# Reshaping a nanobody against a DUF1436 protein

The target was a DUF1436 domain-containing protein from Gammaproteobacteria.

Target sequence: MTFNKDQDYWTRCYCTNEFLLIETQSGLGMVAADNLFPPHLLPPDIDNQSIGETILQALSDSRTLTVKECETFFDFEKGKEEYAAWVAMLMEKYGYKTKKSLFKNMKNCGIHCFNGVITISPTRHEKLEGWGREKGDGIEDVILSVDSSPTEIGAGLRLALSRCKG

Starting nanobody, numbered sequentially along its chain: EVQLLESGGGEVQPGGSLRLSCAASGFTVDYKEMSWYRQAPGKQREWVSHINFRGRTIYAESVKGRFTISRDNAKNTLYLQMSSLRAEDTAVYYCARLYFFRKVLDAVWGQGTLVTVKP

Structure prediction before any mutation:
Amino acid sequence: MTFNKDQDYWTRCYCTNEFLLIETQSGLGMVAADNLFPPHLLPPDIDNQSIGETILQALSDSRTLTVKECETFFDFEKGKEEYAAWVAMLMEKYGYKTKKSLFKNMKNCGIHCFNGVITISPTRHEKLEGWGREKGDGIEDVILSVDSSPTEIGAGLRLALSRCKG
Amino acid sequence: EVQLLESGGGEVQPGGSLRLSCAASGFTVDYKEMSWYRQAPGKQREWVSHINFRGRTIYAESVKGRFTISRDNAKNTLYLQMSSLRAEDTAVYYCARLYFFRKVLDAVWGQGTLVTVKP
Repeated sequence: MTFNKDQDYWTRCYCTNEFLLIETQSGLGMVAADNLFPPHLLPPDIDNQSIGETILQALSDSRTLTVKECETFFDFEKGKEEYAAWVAMLMEKYGYKTKKSLFKNMKNCGIHCFNGVITISPTRHEKLEGWGREKGDGIEDVILSVDSSPTEIGAGLRLALSRCKG
Repeated sequence: EVQLLESGGGEVQPGGSLRLSCAASGFTVDYKEMSWYRQAPGKQREWVSHINFRGRTIYAESVKGRFTISRDNAKNTLYLQMSSLRAEDTAVYYCARLYFFRKVLDAVWGQGTLVTVKP
């Protein structure tokens, strides 16, 4: 995998007791899931090498969009439809009967690659379907070289997941 | 409650400058996805600028090079520094906190502040 030093690459992990989902994010400053690249659905207890290989693949698929492309990519109504389909797929595949059961213990970590540095950012679960960070929240990012082994990168995600709050 | 309060709008001559402020309460602006939008009379609300959770900024082509988005984490405030203002910049400007999802599905909006660039 080769990453341009001047380009941002994004992916995100969502984790519950039933799955570890890693998916590519694309955009222009603001990013969102890129439907060109289906999410990677992994067992929650999968090995760190597999996690790291998946992260590197998802990062490599990340696109920097033009302003024009963003007009369609970030359309609120289309985004609502895509989100509803994503939720429905997870509930069906993993047997969640309600959105509350899907989201209540879901952890969310952002993953960013820029200038040879991978940063995995844990989040705080702020509302049922919302995550964020607060100044002074005590949550530390996990910082890795893009040249780290897949096993080291996977362990980094595990560490970041353990730091998630809420 | 999460609230946003814009201020700093007013009347200005072409080529002039203004700084808009967006005071946040109920959350800290640090590490958040935040944008400015504007709505001219009779037009749809349009995106102006965005600052992501790590501070990376982007701008609509129509304002690039003239507007600067920033935040002051100590004051819990988002700013839009506008310069070289033109008549087409006349609009109500809105600050928004965007909630983190697979797609941008929701926002908390401020009440808006009016910017008028006199002909």

All structures and binding changes described here were computed, not measured.

## 1. T28A/Y31F

In the binder's CDR1 loop, T28 hydrogen-bonded to target E134, and Y31 grazed target R133. The T28A/Y31F variant's predicted affinity stayed about level with the starting design, which remained the current lead. A28 lost the hydrogen bonds and F31 made only glancing contact, suggesting that neither hydroxyl was essential at this stage.

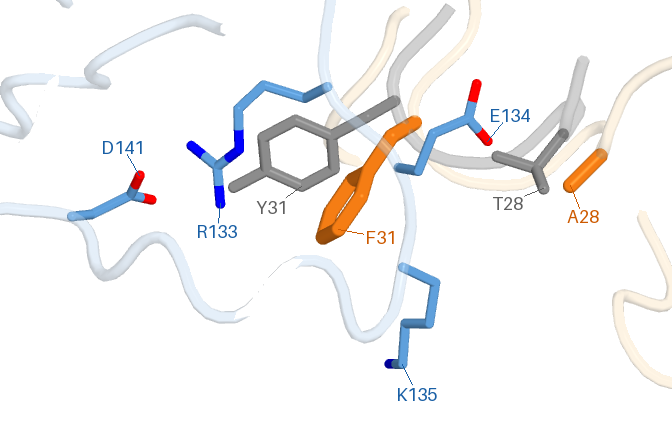
T28A/Y31F, with old side chains in gray, new ones in orange, and target R133, E134 and K135 in blue. Each close-up shows one of several predicted models, with close polar atoms joined by dashes; the description keeps to bonds found in a majority of the models.

## 2. Y31N

Binder Y31, at the edge of target R133, became a smaller, polar asparagine. After Y31N, computed affinity held, and the substitution was not kept. N31 brushed target K135, while binder K32 and R54 lost hydrogen bonds. The ring apparently contributed little in this pose.

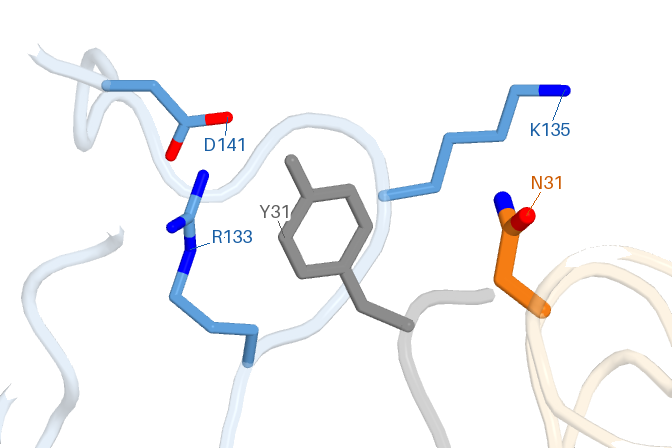
Y31N beside target R133, K135 and D141.

## 3. I58V

In CDR2, I58 rested against target G29, and valine shortened it by one carbon. The predicted binding verdict on I58V was an improvement, making this variant the current lead.

V58 settled against target L28. Binder F101 gained a backbone hydrogen bond to target Q25 but left target Y83 and E129. The smaller hydrophobic group may have seated the binder more comfortably against the target loop.

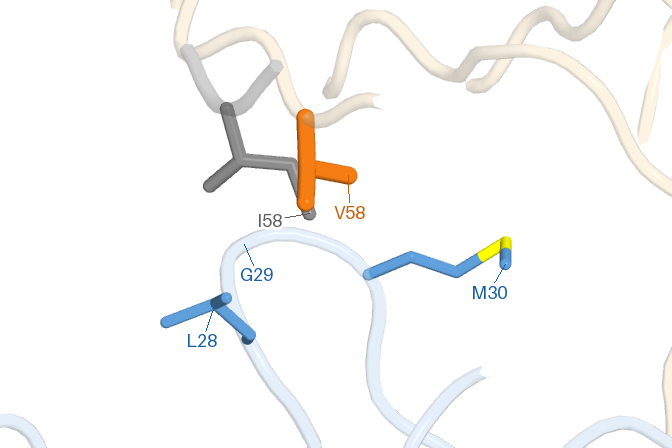
I58V beside target L28, G29 and M30.

## 4. T28S/K32H

In CDR1, T28 hydrogen-bonded to target E134, while K32 formed a salt bridge with it and bonded to the backbone of target R133. Once T28S/K32H was introduced, the binder was predicted to bind far more tightly, and this variant became the current lead.

S28 and H32 both hydrogen-bonded to target E134. The pose shifted, bringing binder Y31 against E134 and binder N52 against target G29, although salt bridges were lost elsewhere. Compact polar residues may have allowed a better overall fit, but neither substitution was tested alone.

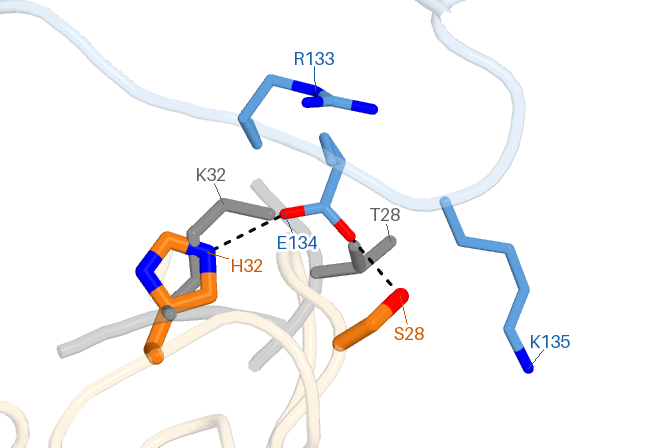
T28S/K32H with target R133, E134 and K135.

## 5. F101I/R102F

In CDR3, F101 lay among target aromatics, including Y14, Y83, W86 and W131. Binder R102 formed a salt bridge with target E23 and hydrogen bonds with target A33 and N35. Bearing F101I/R102F, the binder was expected to bind far less strongly, so the pair was dropped.

I101 made only light contact, and F102 lay against a hydrophobic patch including target L90 and M106. That packing probably could not replace arginine's polar interactions.

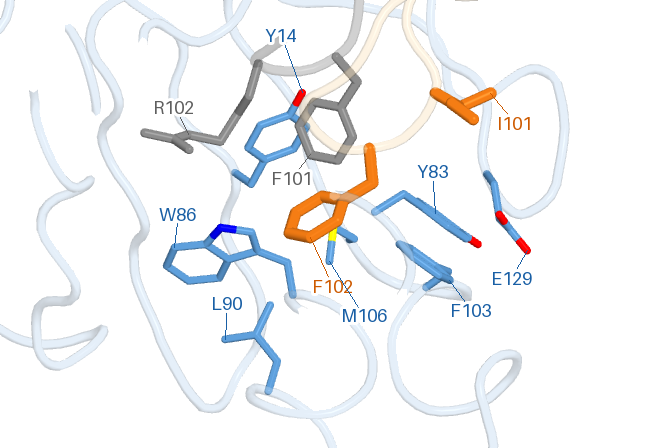
F101I/R102F near target Y14, Y83, W86 and L90, with the old binder overlaid on the new pose.

## 6. R102F

Binder R102, the partner of target E23 and N35, was next replaced alone. When the binder carried R102F, its predicted affinity fell, and the current lead stood. F102 kept the backbone bond to target A33 and the packing against target Y83 and W86, so the missing salt bridge and N35 hydrogen bond were the likely cost.

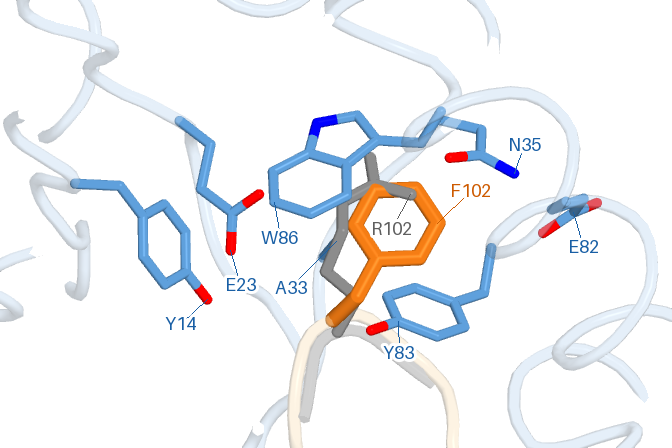
R102F with target E23, A33, N35, Y83 and W86.

## 7. F53L/R56L

In CDR2, F53 leaned on target W10, while R56 paired with target D8 and touched target F114. The F53L/R56L variant's modelled affinity roughly matched that of the current lead, which was retained. L53 had no lasting contact, and L56 only skimmed the surface. Binder R54 took over the salt bridge to D8, possibly compensating.

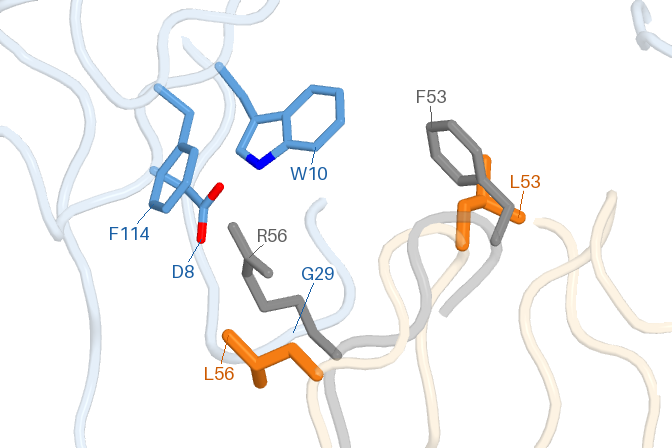
F53L/R56L near target D8, W10, G29 and F114.

## 8. F101I

Binder F101, nestled in the target's aromatic cluster, became isoleucine with R102 left intact. Predicted affinity held after F101I, and the current lead was unchanged.

I101 still met target Y83, E129 and W131, so a smaller hydrophobic side chain seemed sufficient. The large loss in variant 5 therefore probably came from R102F, aggravated by changing its neighbor too.

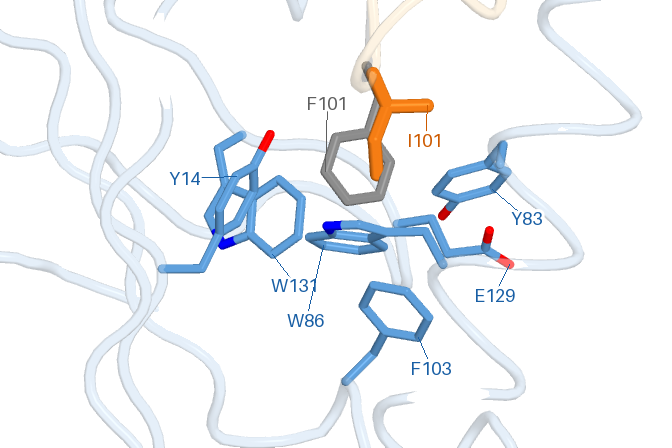
F101I among target Y14, Y83, W86, E129 and W131.

## 9. Y31N/R54N

Binder Y31 now lay along target R133, E134 and K135, while R54 in CDR2 touched target W10 and hydrogen-bonded to target H112. The computed verdict on Y31N/R54N was much weaker binding, and the pair was discarded.

N54 found no stable partner. N31 bonded to the backbone of target K135, but binder S28 and H32 lost their bonds to target E134. Either site could have been responsible, since Y31N had been tolerated only before the pose shifted.

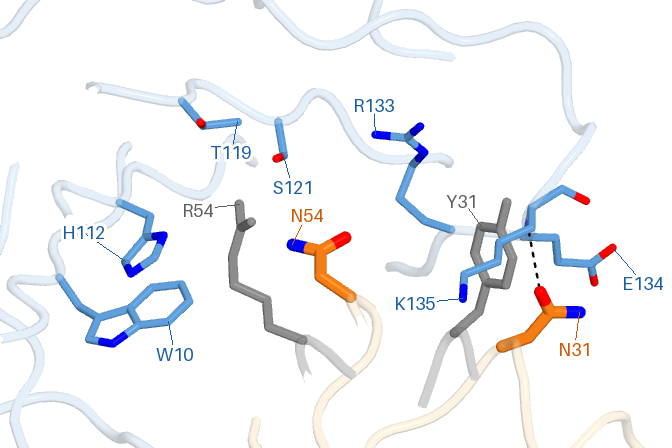
Y31N/R54N with target W10, H112, E134 and K135.

## 10. Y99D/K103S

In CDR3, Y99 covered target G130 and W131 and bonded to the W131 backbone. Binder K103 bonded to the backbone of target F73 and paired with target E82. With Y99D/K103S in place, the binder was predicted to bind far more loosely, and neither substitution was kept.

D99 scarcely reached W131, S103 sat against target G79 and Y83, and the pose moved. The short replacements probably could not span the same gaps, though their separate costs were unresolved.

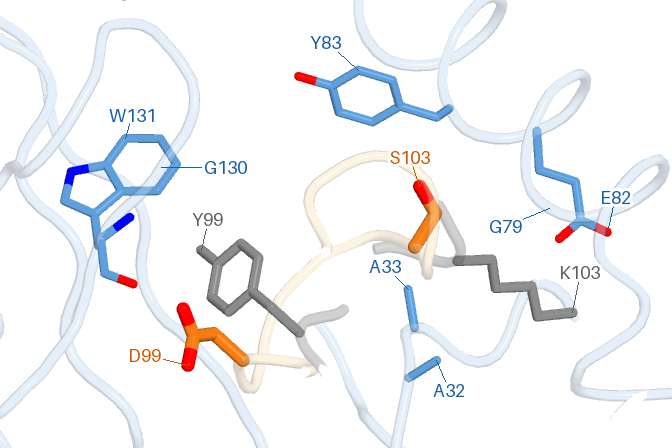
Y99D/K103S near target G79, E82, Y83, G130 and W131.

## 11. F53Y

Binder F53, which rested on target W10, gained a hydroxyl. Bearing F53Y, the binder was expected to bind with about the same strength, so phenylalanine stayed. Y53 preserved the contact with W10, and its hydroxyl apparently added nothing useful.

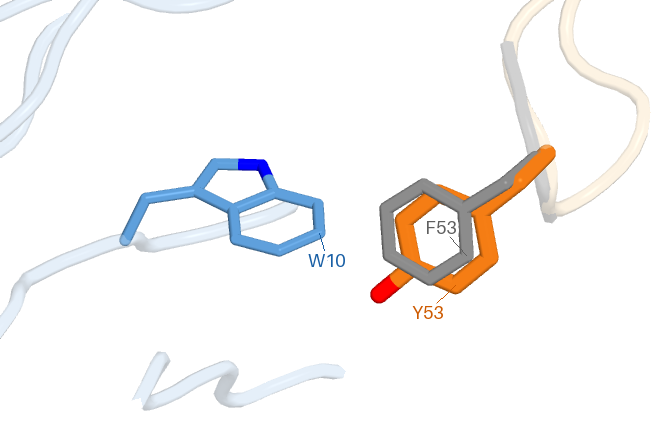
F53Y beside target W10.

## 12. L98Y/Y99N

In CDR3, L98 touched target M30, and Y99 lay over target G130 and W131. When the binder carried L98Y/Y99N, its computed affinity fell sharply, and the variant was set aside.

Y98 still met M30, but N99 hardly touched W131. The pose shifted, and binder N52 lost hold of target G29. Together with variant 10, this suggested a need for tyrosine at 99, although neither variant isolated that position.

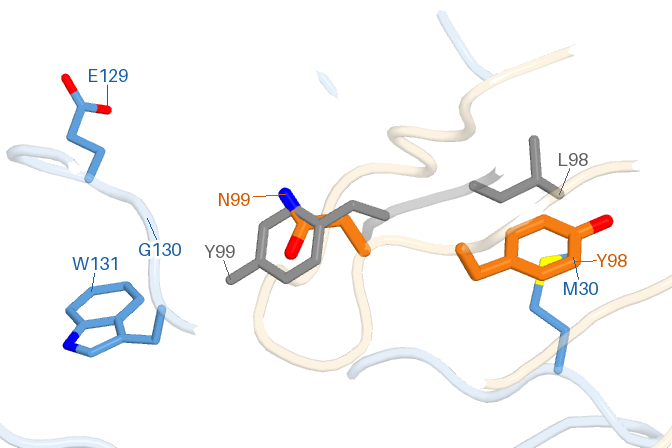
L98Y/Y99N with target M30, G130 and W131.

## 13. S28R/F101W

Binder S28 hydrogen-bonded to target E134, and binder F101 occupied the aromatic cluster. The S28R/F101W variant's predicted affinity sank far below that of the current lead, which was kept.

R28 traded the E134 bonds for contact with target K135. W101 lay against target R12 and W131, leaving much of the cluster, while binder Y99 lost its bond to W131. Added bulk at either position may have displaced useful contacts.

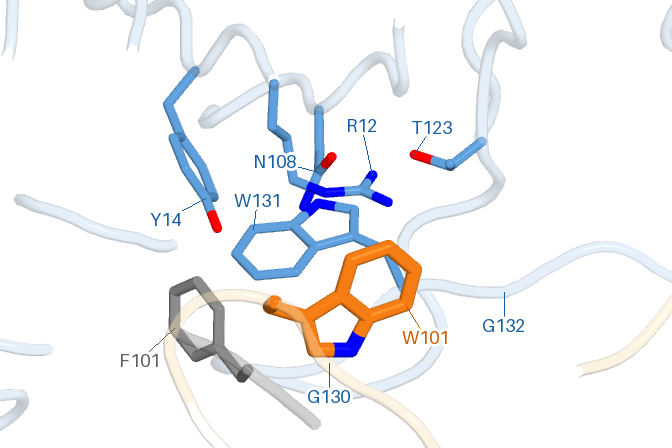
F101W near target R12, Y14, G130 and W131.

## 14. R54L/F101I

Binder R54 contacted target W10 and H112, while binder F101 sat among target Y83, W131 and neighboring rings. As a result of R54L/F101I, predicted affinity increased, and this variant became the current lead.

L54 kept the W10 contact, and I101 met target Y83, E129 and W131. Because F101I alone had been neutral, R54L probably supplied the gain, by itself or in combination. Leucine could plausibly cover the tryptophan without the cost of partly burying a charge.

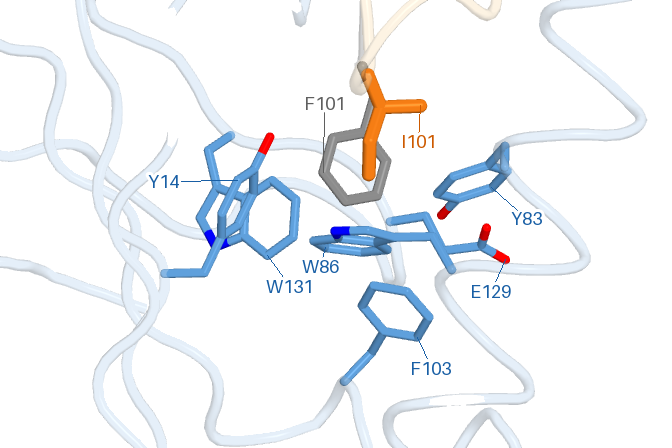
F101I with target Y83, W86, E129 and W131.

## 15. R56D/F100N

Binder R56 formed a salt bridge with target D8, and F100 in CDR3 nestled against target M30, F74 and F76. The modelled verdict on R56D/F100N was much poorer binding, so the current lead stood.

D56 placed a negative charge near D8, and N100 left the hydrophobic patch, merely brushing target W131. Charge repulsion and lost packing were both plausible causes.

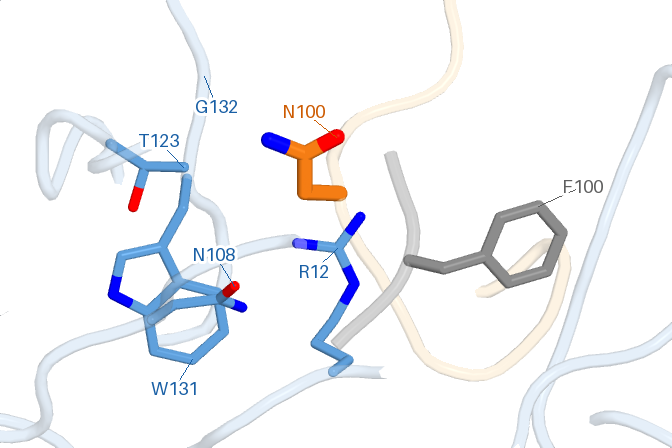
F100N near target R12, N108 and W131, with the old binder overlaid on the new pose.

## 16. R56Y/F100D

The same binder residues changed again: R56, beside target D8 and F114, and F100, on the hydrophobic patch. Once R56Y/F100D was introduced, predicted binding became far looser, and the pair was dropped.

Y56 rested on target G29, while D100 hydrogen-bonded to target Y14 and N108. The pose shifted, and binder Y99 and I101 lost contacts. Since variant 7 had tolerated losing R56, removal of the F100 ring was the likelier cause.

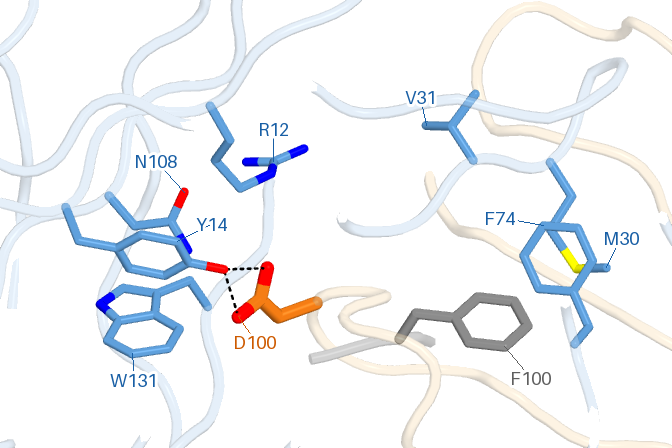
F100D with target Y14, M30, F74, N108 and W131.

## 17. F27Y/N52L

F27 in CDR1 grazed target E134, and N52 in CDR2 hydrogen-bonded to the backbone of target G29. Bearing F27Y/N52L, the binder was predicted to bind much less strongly, and neither substitution was carried forward.

Y27 made no persistent contact, and leucine's side chain could not reproduce the G29 bond. Binder S28 also lost its bonds to E134, so disruption of either loop may have contributed.

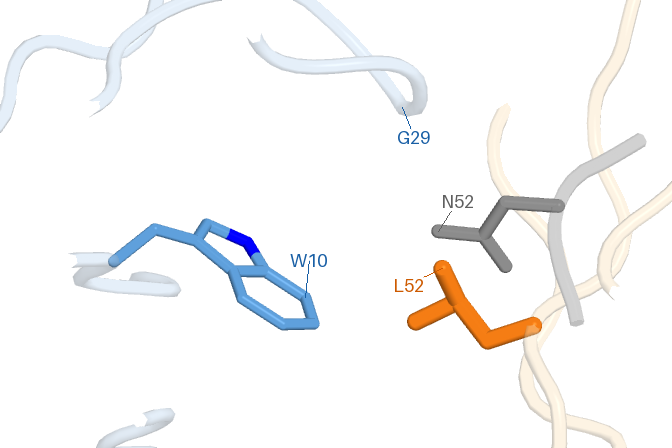
N52L beside target W10 and G29.

## 18. R102S

Binder R102, which reached target E23 and N35 and lay against target Y83 and W86, was shortened to serine. When the binder carried R102S, its expected affinity fell, and arginine stayed.

S102 kept the backbone bond to target A33 and gained one to target Y14, but lost E23 and N35. As with R102F, the missing polar side-chain interactions probably explained the decline.

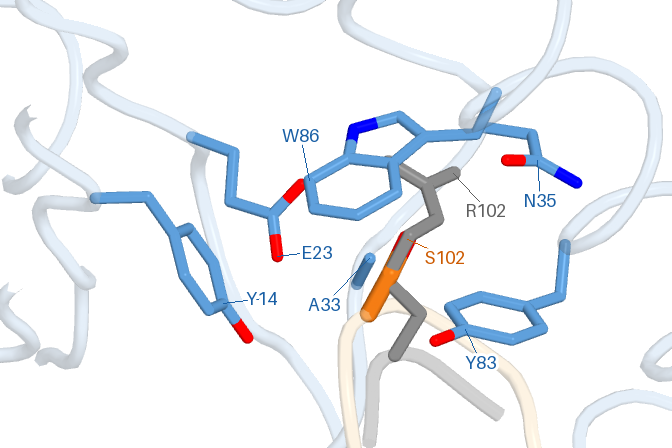
R102S with target Y14, E23, A33, N35 and W86.

## The final design and what the target favored

The best design carried T28S/K32H/R54L/I58V/F101I and was predicted to bind far more strongly than the starting nanobody, with a confidently modelled interface.

Final sequence: EVQLLESGGGEVQPGGSLRLSCAASGFSVDYHEMSWYRQAPGKQREWVSHINFLGRTVYAESVKGRFTISRDNAKNTLYLQMSSLRAEDTAVYYCARLYFIRKVLDAVWGQGTLVTVKP

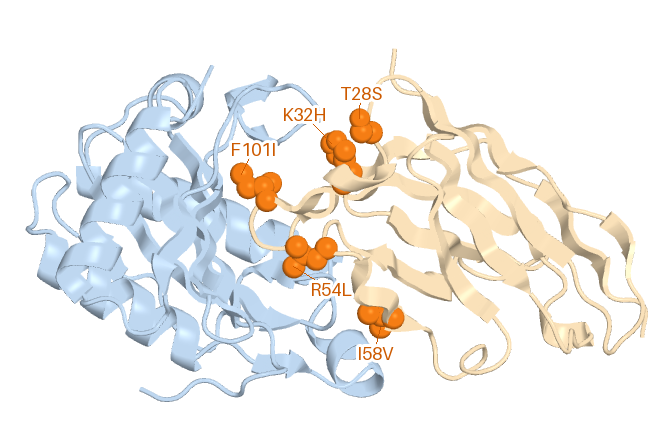
The final complex, with the target in pale blue, the binder in pale orange, and side chains differing from the start as orange spheres.

The predictions favored a CDR3 combining hydrophobic packing with well-placed polar groups. Binder Y99 lay on target W131, binder F100 covered target M30, F74 and F76, and binder R102 paired with target E23. Support was most direct for arginine at 102, because 99 and 100 were changed only alongside other positions. Position 101 accepted phenylalanine or isoleucine.

In CDR1, the predictions favored compact hydrogen-bonding residues, S28 and H32, facing target E134. In CDR2, they favored asparagine at 52 for the target's G29 backbone, leucine at 54 against target W10, and valine at 58 against target L28. Position 53 was more permissive.

They disfavored replacing binder R102 with phenylalanine or serine. Paired substitutions also cautioned against short polar residues at 54, 99 or 100, extra bulk at 28 or 101, leucine at 52, and a negative charge beside target D8.